Fitting a nanobody to a BrnT family toxin

A tryptophan sits on a strand of this BrnT family toxin from an unclassified Massilia, part of a binding site that mixes greasy side chains with acidic ones. Here we follow a nanobody against that site through a series of changes. Every structure and every effect on binding is computed, with no experiment behind it.

The target: MLLWDENKRRQNLLSHGVDFALLEQSFGLPMQTEEDKTYAYGEQRLRSICWYYDRAVVVVWTPAGDDARIISSWKANHCETRKYLEEFSFPRSG

The starting nanobody: QVQLVESGGGLVQPGRSLRLSCAASGYSIRGFPAAWYRQAPGKQRELVASIIGDVIPNYADSVKGRFTISRDNGKNTVYLQMNSLKPEDTAVYYCNVGFRKYWGQGTQVTVSS

A model of the two together, with the target as the first chain:
């Protein structure tokens, strides 16, 4: 399902507080996805806003056959978070 | 409960077209990737086309330029337009939503003279 470079996972966890190994649950929830067209890599890069525990995160990833290879992830800003919650009507009051 | 129902399959001659539909119920497909797979007798199921977000398609090399995947989130439906059909496209076609999470029962496409 999810693939990643282990060194990158450790660096991303240290730098951004998001562990790629825990993103499987986020990929089981709705995502807002756009293509990252900022450069030509020879492979497609996607940028998704996903739900990660109690907050929105940005995930940069690429399709790898039937799997998703995670490149980086960090906390979404306020605008990105609001946009996600508005689209999916994500209730947090209990 | 979640159901995905494929339709639009059939028997057609080479060079003709078919349009497959996958209607979801009990589950909104909005925000989830969708794909079409196919399986010919005695072969493994293979990815044909996927669509991520609303407009980011990917295709198997064998169908690129002939098939088009699309979705209509308002109708909760995924489509596969299949043009210039060939006998090697004969298979049961399966709709998938959510990175292999939900599957339809499949629809038979047979391309034969």
């Amino acid at each position: 399902m999810l693939l990643w470079d282990e060194n990158k996972r450790r660096q991303n966890l240290l730098s951004h507080g998001v562990d790629f190994a825990l993103l499987e649950q986020s990929f089981g929830l709705p995502m807002q996805t756009e293509e990252d067209k900022t450069y030509a890599y020879g492979e497609q890069r996607l940028r998704s806003i996903c739900w990660y525990y109690d907050r929105a995160v940005v995930v940069v990833w690429t399709p790898a056959g039937d799997d998703a290879r995670i490149i980086s992830s960090w906390k979404a800003n306020h605008c990105e978070t609001r946009k996600y919650l508005e689209e999916f009507s994500f209730p947090r009051s209990g | 409960q979640v159901q995905l129902v494929e339709s639009g399959g059939g028997l057609v001659q080479p060079g003709r077209s078919l349009r497959l539909s996958c209607a979801a119920s009990g589950y909104s497909i909005r925000g989830f990737p969708a794909a079409w797979y196919r399986q010919a007798p005695g072969k493994q199921r293979e990815l044909v086309a996927s669509i991520i977000g609303d407009v980011i398609p990917n295709y198997a090399d064998s169908v690129k330029g002939r098939f088009t995947i699309s979705r209509d989130n308002g109708k909760n439906t995924v489509y596969l337009q299949m043009n210039s059909l060939k006998p090697e496209d004969t298979a049961v076609y399966y709709c998938n939503v959510g990175f292999r999470k939900y599957w339809g029962q499949g629809t038979q496409v047979t391309v034969s003279s």

Numbering is sequential along each chain, with no antibody scheme. In the binder's CDR1, R30 pairs with the target's E87, G31 bonds to the backbone of target M31, and F32 rests on target L29 and P30. In CDR2, I52 touches that tryptophan, target W61, while I56 lies along the target's T33 to E35 strand. In CDR3, F99 occupies a hydrophobic patch and R100 meets target D66 and D67. Changes always refer to the binder, and each variant is compared with the parent, the best design so far.

G31A/I56P is predicted to weaken binding sharply. No reliable complex emerges, and the parent stays. Glycine allows backbone shapes that alanine resists, which may matter for the hydrogen bond to target M31, and proline could distort CDR2. Either might be responsible.

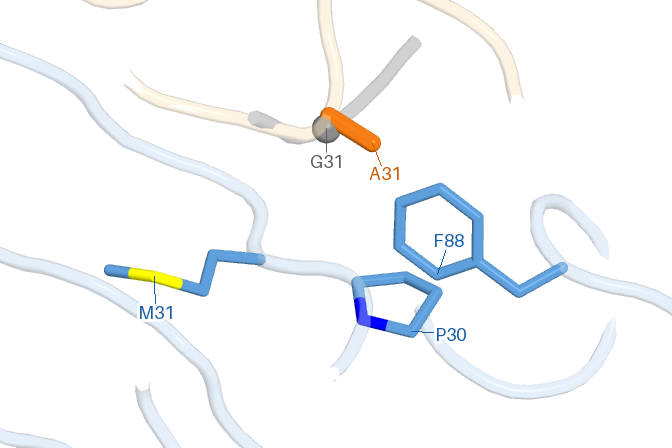
G31A beside target P30, M31 and F88, with the old side chain gray, the new one orange and target residues blue. In every panel, a dashed line is a polar contact in that particular model; some don't hold up in repeat predictions, and the text doesn't count them.

With F32Q/I56Y, the model has the nanobody binding far worse, without a dependable pose. Polar glutamine may be a poor substitute for the ring on target L29 and P30, though the bulkier CDR2 residue arrives with it. Neither is kept.

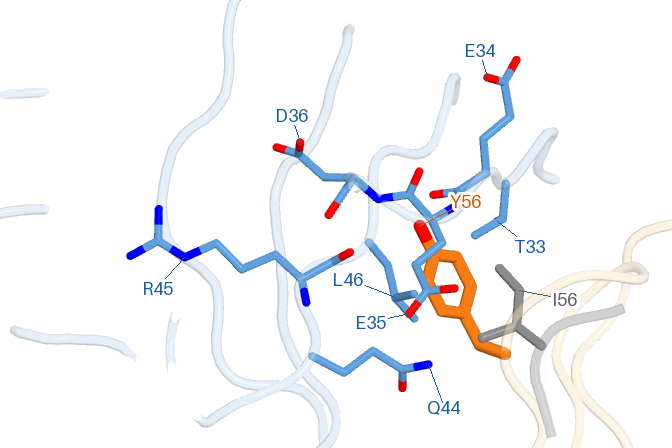
I56Y, overlaid on the parent's pose, near target T33 to D36 and Q44 to L46.

The N58H/F99Y variant is expected to bind less strongly and is dropped. In CDR2, H58 trades a hydrogen bond with target Q44 for packing on P63. Y99 hydrogen-bonds to the backbone of target M1 and A68 but leaves M31 and W61. The new polar contacts may not repay the lost packing.

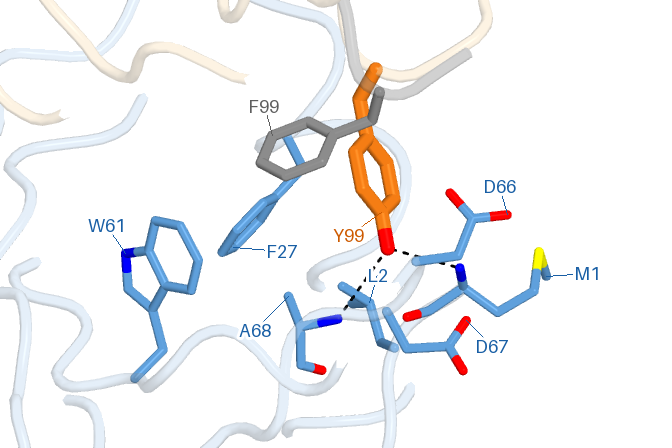
F99Y among target M1, L2, F27, W61 and D66 to A68.

G31F/G53Y appears highly detrimental to predicted binding, so the parent stands. The model cannot place it confidently. Both glycines lie against the target, one at M31 and the other just grazing T33, so there may be no room for rings.

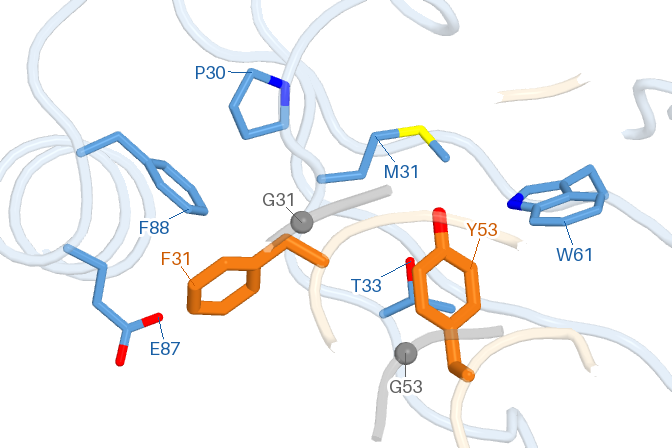
G31F and G53Y with target P30, M31, T33, W61, E87 and F88.

The binder with R100Y/K101T falls far below the parent in the model, with no trustworthy pose, and is discarded. CDR3 loses both positive charges. K101 only brushes target G28, so the loss of R100's salt bridge to target D67 is the likelier cause.

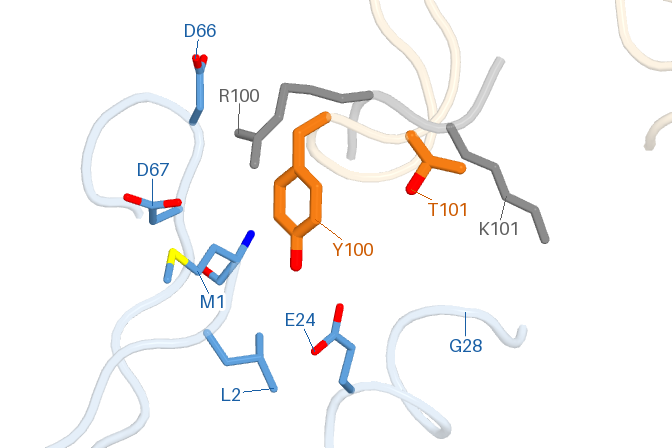
R100Y and K101T near target M1, G28, D66 and D67.

For I56G/F99V, predicted affinity declines steeply, and the parent remains. No convincing complex forms. Glycine strips away the side chain along the target strand, and valine probably cannot span target M1, F27, M31 and W61 as phenylalanine does.

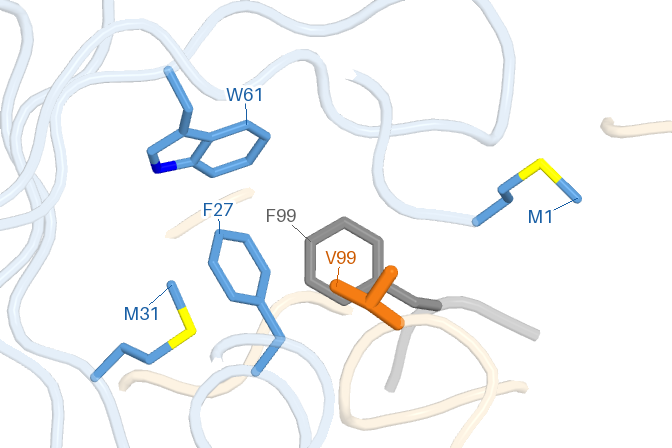
F99V beside target M1, F27, M31 and W61.

I56K/N58Q leaves computed binding about where it is and does not replace the parent. K56 finds no lasting partner, despite the target's nearby glutamates, and Q58 only skims target Q44. Neighbors seem to compensate: binder D54 makes a backbone hydrogen bond with target T33, and binder V55 settles on target E34.

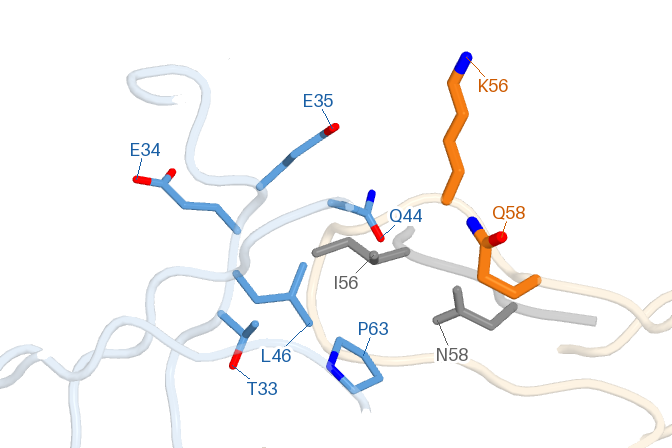
I56K and N58Q with target T33 to E35, Q44, L46 and P63.

Here's the deal with G31T/F32I: it is predicted to bind much worse, has no credible pose, and is set aside. Two beta-branched residues may crowd CDR1 where it meets the backbone of target M31. Every replacement of G31 so far has gone this way, though always alongside another change.

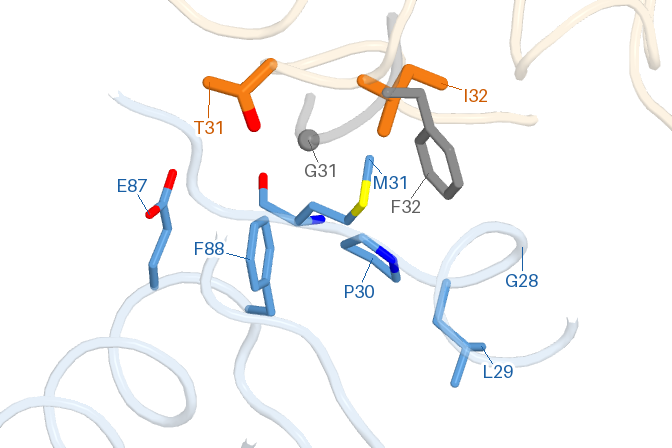
G31T and F32I, overlaid on the parent's pose, near target G28 to M31, E87 and F88.

The F32Y/R100G variant probably binds far less strongly, going by the model, and is not kept. Its placement is uncertain. Tyrosine preserves the ring on target L29 and P30, whereas glycine removes the charge facing target D66 and D67, making R100G the more natural suspect.

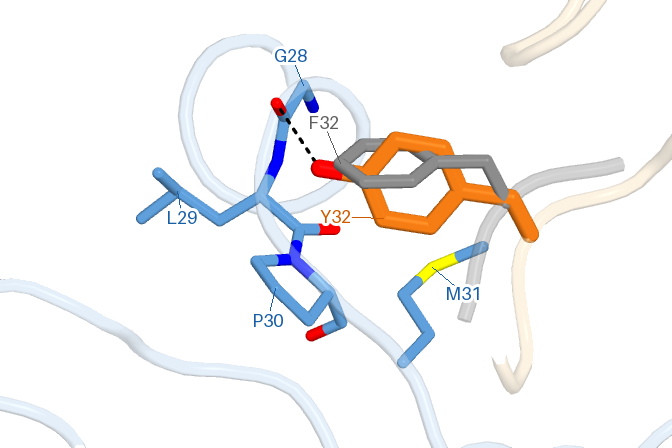
F32Y beside target G28, L29, P30 and M31.

F32Y/I56Y appears beneficial to predicted binding and becomes the parent. Y32 keeps target L29 and P30 and adds G28. Y56 covers the same target residues as isoleucine, T33 to E35 and L46, and also hydrogen-bonds to the E35 backbone. Binder Y37, in the framework, and N58 lose their hydrogen bonds. Since both tyrosines are tolerated here, F32Q and R100G look more responsible for the earlier drops.

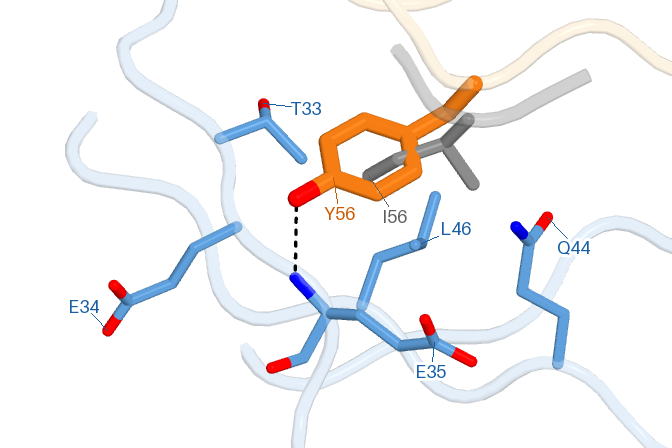
I56Y against target T33 to E35, Q44 and L46.

The binder with G31F/I52F badly underperforms this parent in the prediction and is dropped. No firm pose is found. G31 is again replaced, and a ring may also be too large for the space I52 fills among target T33, L46 and W61.

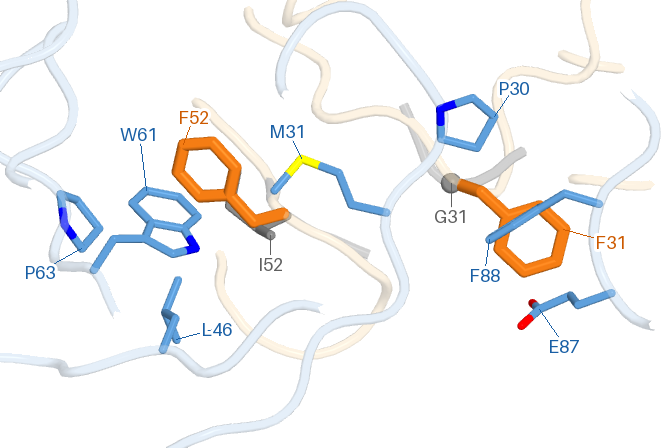
I52F and G31F, overlaid on the parent's pose, near target P30, M31, L46, W61 and P63.

For I52A/N58K, modelled affinity declines, so the parent holds. A52 still touches target W61 but no longer reaches T33 or L46, and K58 gives up asparagine's packing on target P63. Binder V55 takes over contacts with the target strand as Y56 loses packing and its hydrogen bond there. Isoleucine's bulk may help keep CDR2 seated.

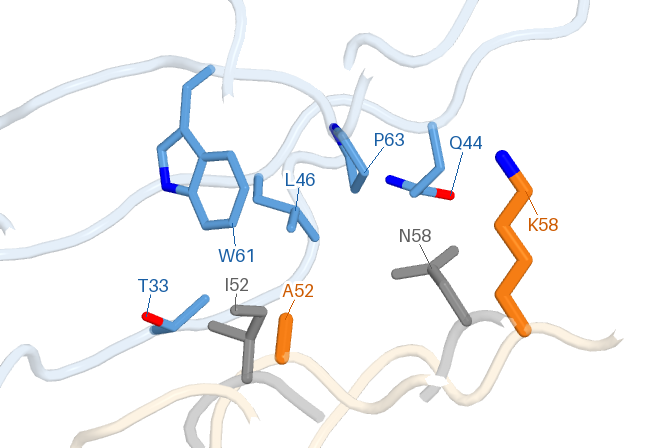
I52A and N58K with target T33, Q44, L46, W61 and P63.

I52L/G98W greatly weakens predicted binding and is not carried forward. With no reliable pose, the cause is open. G98, in CDR3, lies just within reach of target F27 and G28, where tryptophan could clash, and leucine may fit against target W61 differently from isoleucine.

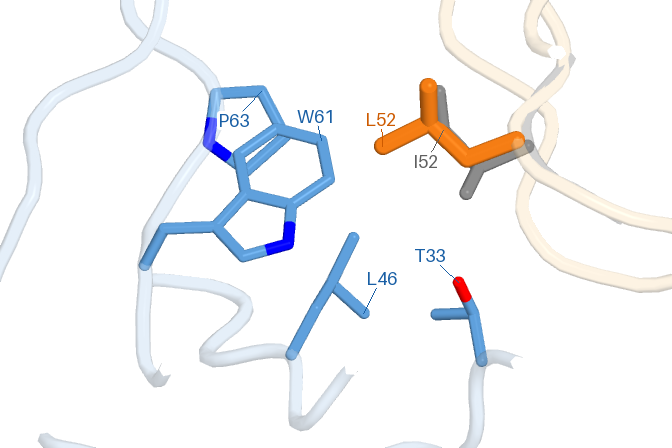
I52L, overlaid on the parent's pose, beside target T33, L46, W61 and P63.

As for Y32F/Y56V, it binds much worse in the model, and both tyrosines stay. F32 retains the contacts with target G28, L29 and P30. V56, however, loses the strand packing and backbone hydrogen bond and merely grazes target E35 and Q44. That points to position 56, where valine seems too short and, unlike in the lysine variant, no neighbor makes up the loss.

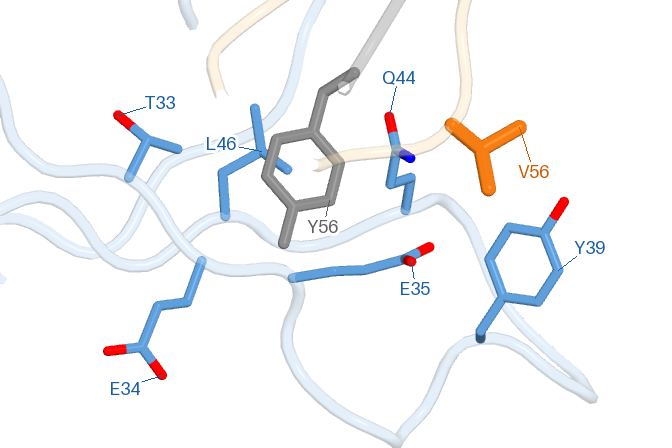
Y56V near target T33 to E35, Y39, Q44 and L46.

The P33N/R100K variant is expected to bind more strongly and takes over as parent. In CDR1, proline packs on target M31, while asparagine only brushes M31 and F27. K100 keeps a salt bridge to target D66 but loses arginine's backbone hydrogen bond and its bridge to D67. These contacts do not explain the gain, although lysine does preserve the positive charge.

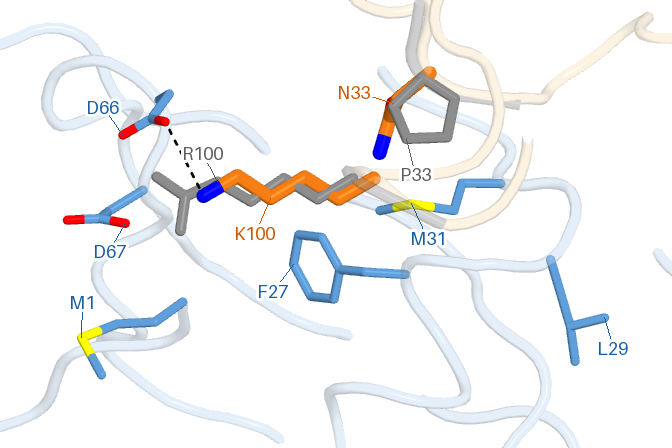
R100K and P33N with target M1, F27, L29, M31, D66 and D67.

Y27V/P57A appears favorable for computed binding and is kept. In CDR1, valine gives up tyrosine's packing on target P91, and CDR2 position 57 has no steady contact before or after. The benefit may be indirect, through loop adjustment. Binder V55 now rests on target T33 and binder K101 hydrogen-bonds to the backbone of target G28, while binder R30 loses its salt bridge to target E87.

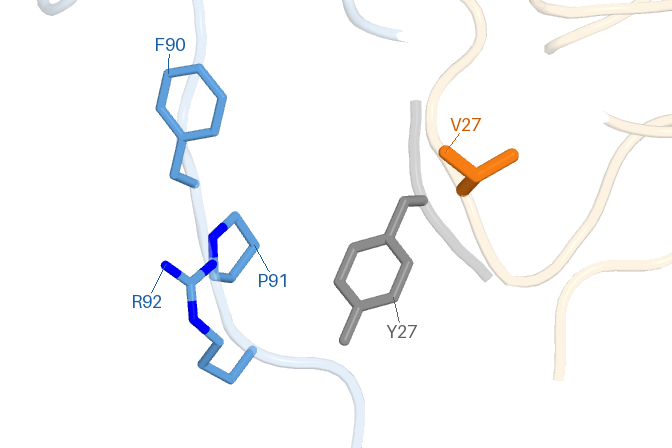
Y27V near target F90, P91 and R92.

That variant is the best overall. It carries Y27V/F32Y/P33N/I56Y/P57A/R100K, has a confidently modelled interface, and is predicted to bind far better than the starting nanobody.

Its sequence: QVQLVESGGGLVQPGRSLRLSCAASGVSIRGYNAAWYRQAPGKQRELVASIIGDVYANYADSVKGRFTISRDNGKNTVYLQMNSLKPEDTAVYYCNVGFKKYWGQGTQVTVSS

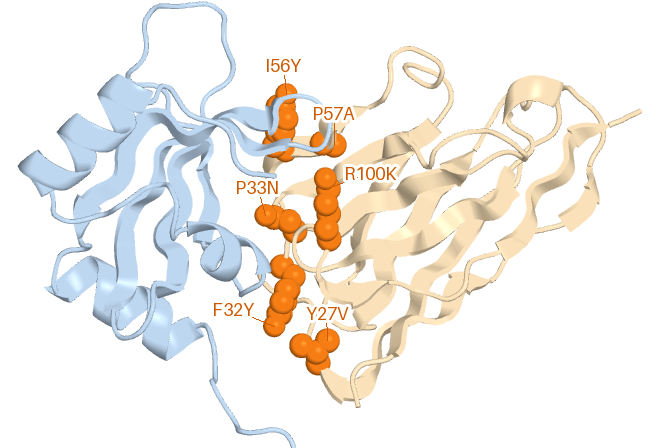
The final complex, with the target pale blue, the binder pale orange and the changed side chains as orange spheres.

For this target, the predictions favor glycine at binder position 31, bonded to the backbone of target M31, and an aromatic ring at 32 over target G28 to P30. In CDR2 they favor isoleucine at 52 against target T33, L46 and W61, and tyrosine at 56, which ends up on target Q44, L46 and P63. In CDR3 they favor phenylalanine at 99 by target M1, L2 and F27, and a positive charge at 100, where the final lysine pairs with both D66 and D67 of the target.

They argue against replacing G31, adding bulk at binder glycines 53 and 98, shrinking 52, 56 or 99, and removing the charge at 100. Because the changes all come in pairs, these preferences are inferences from patterns across the variants.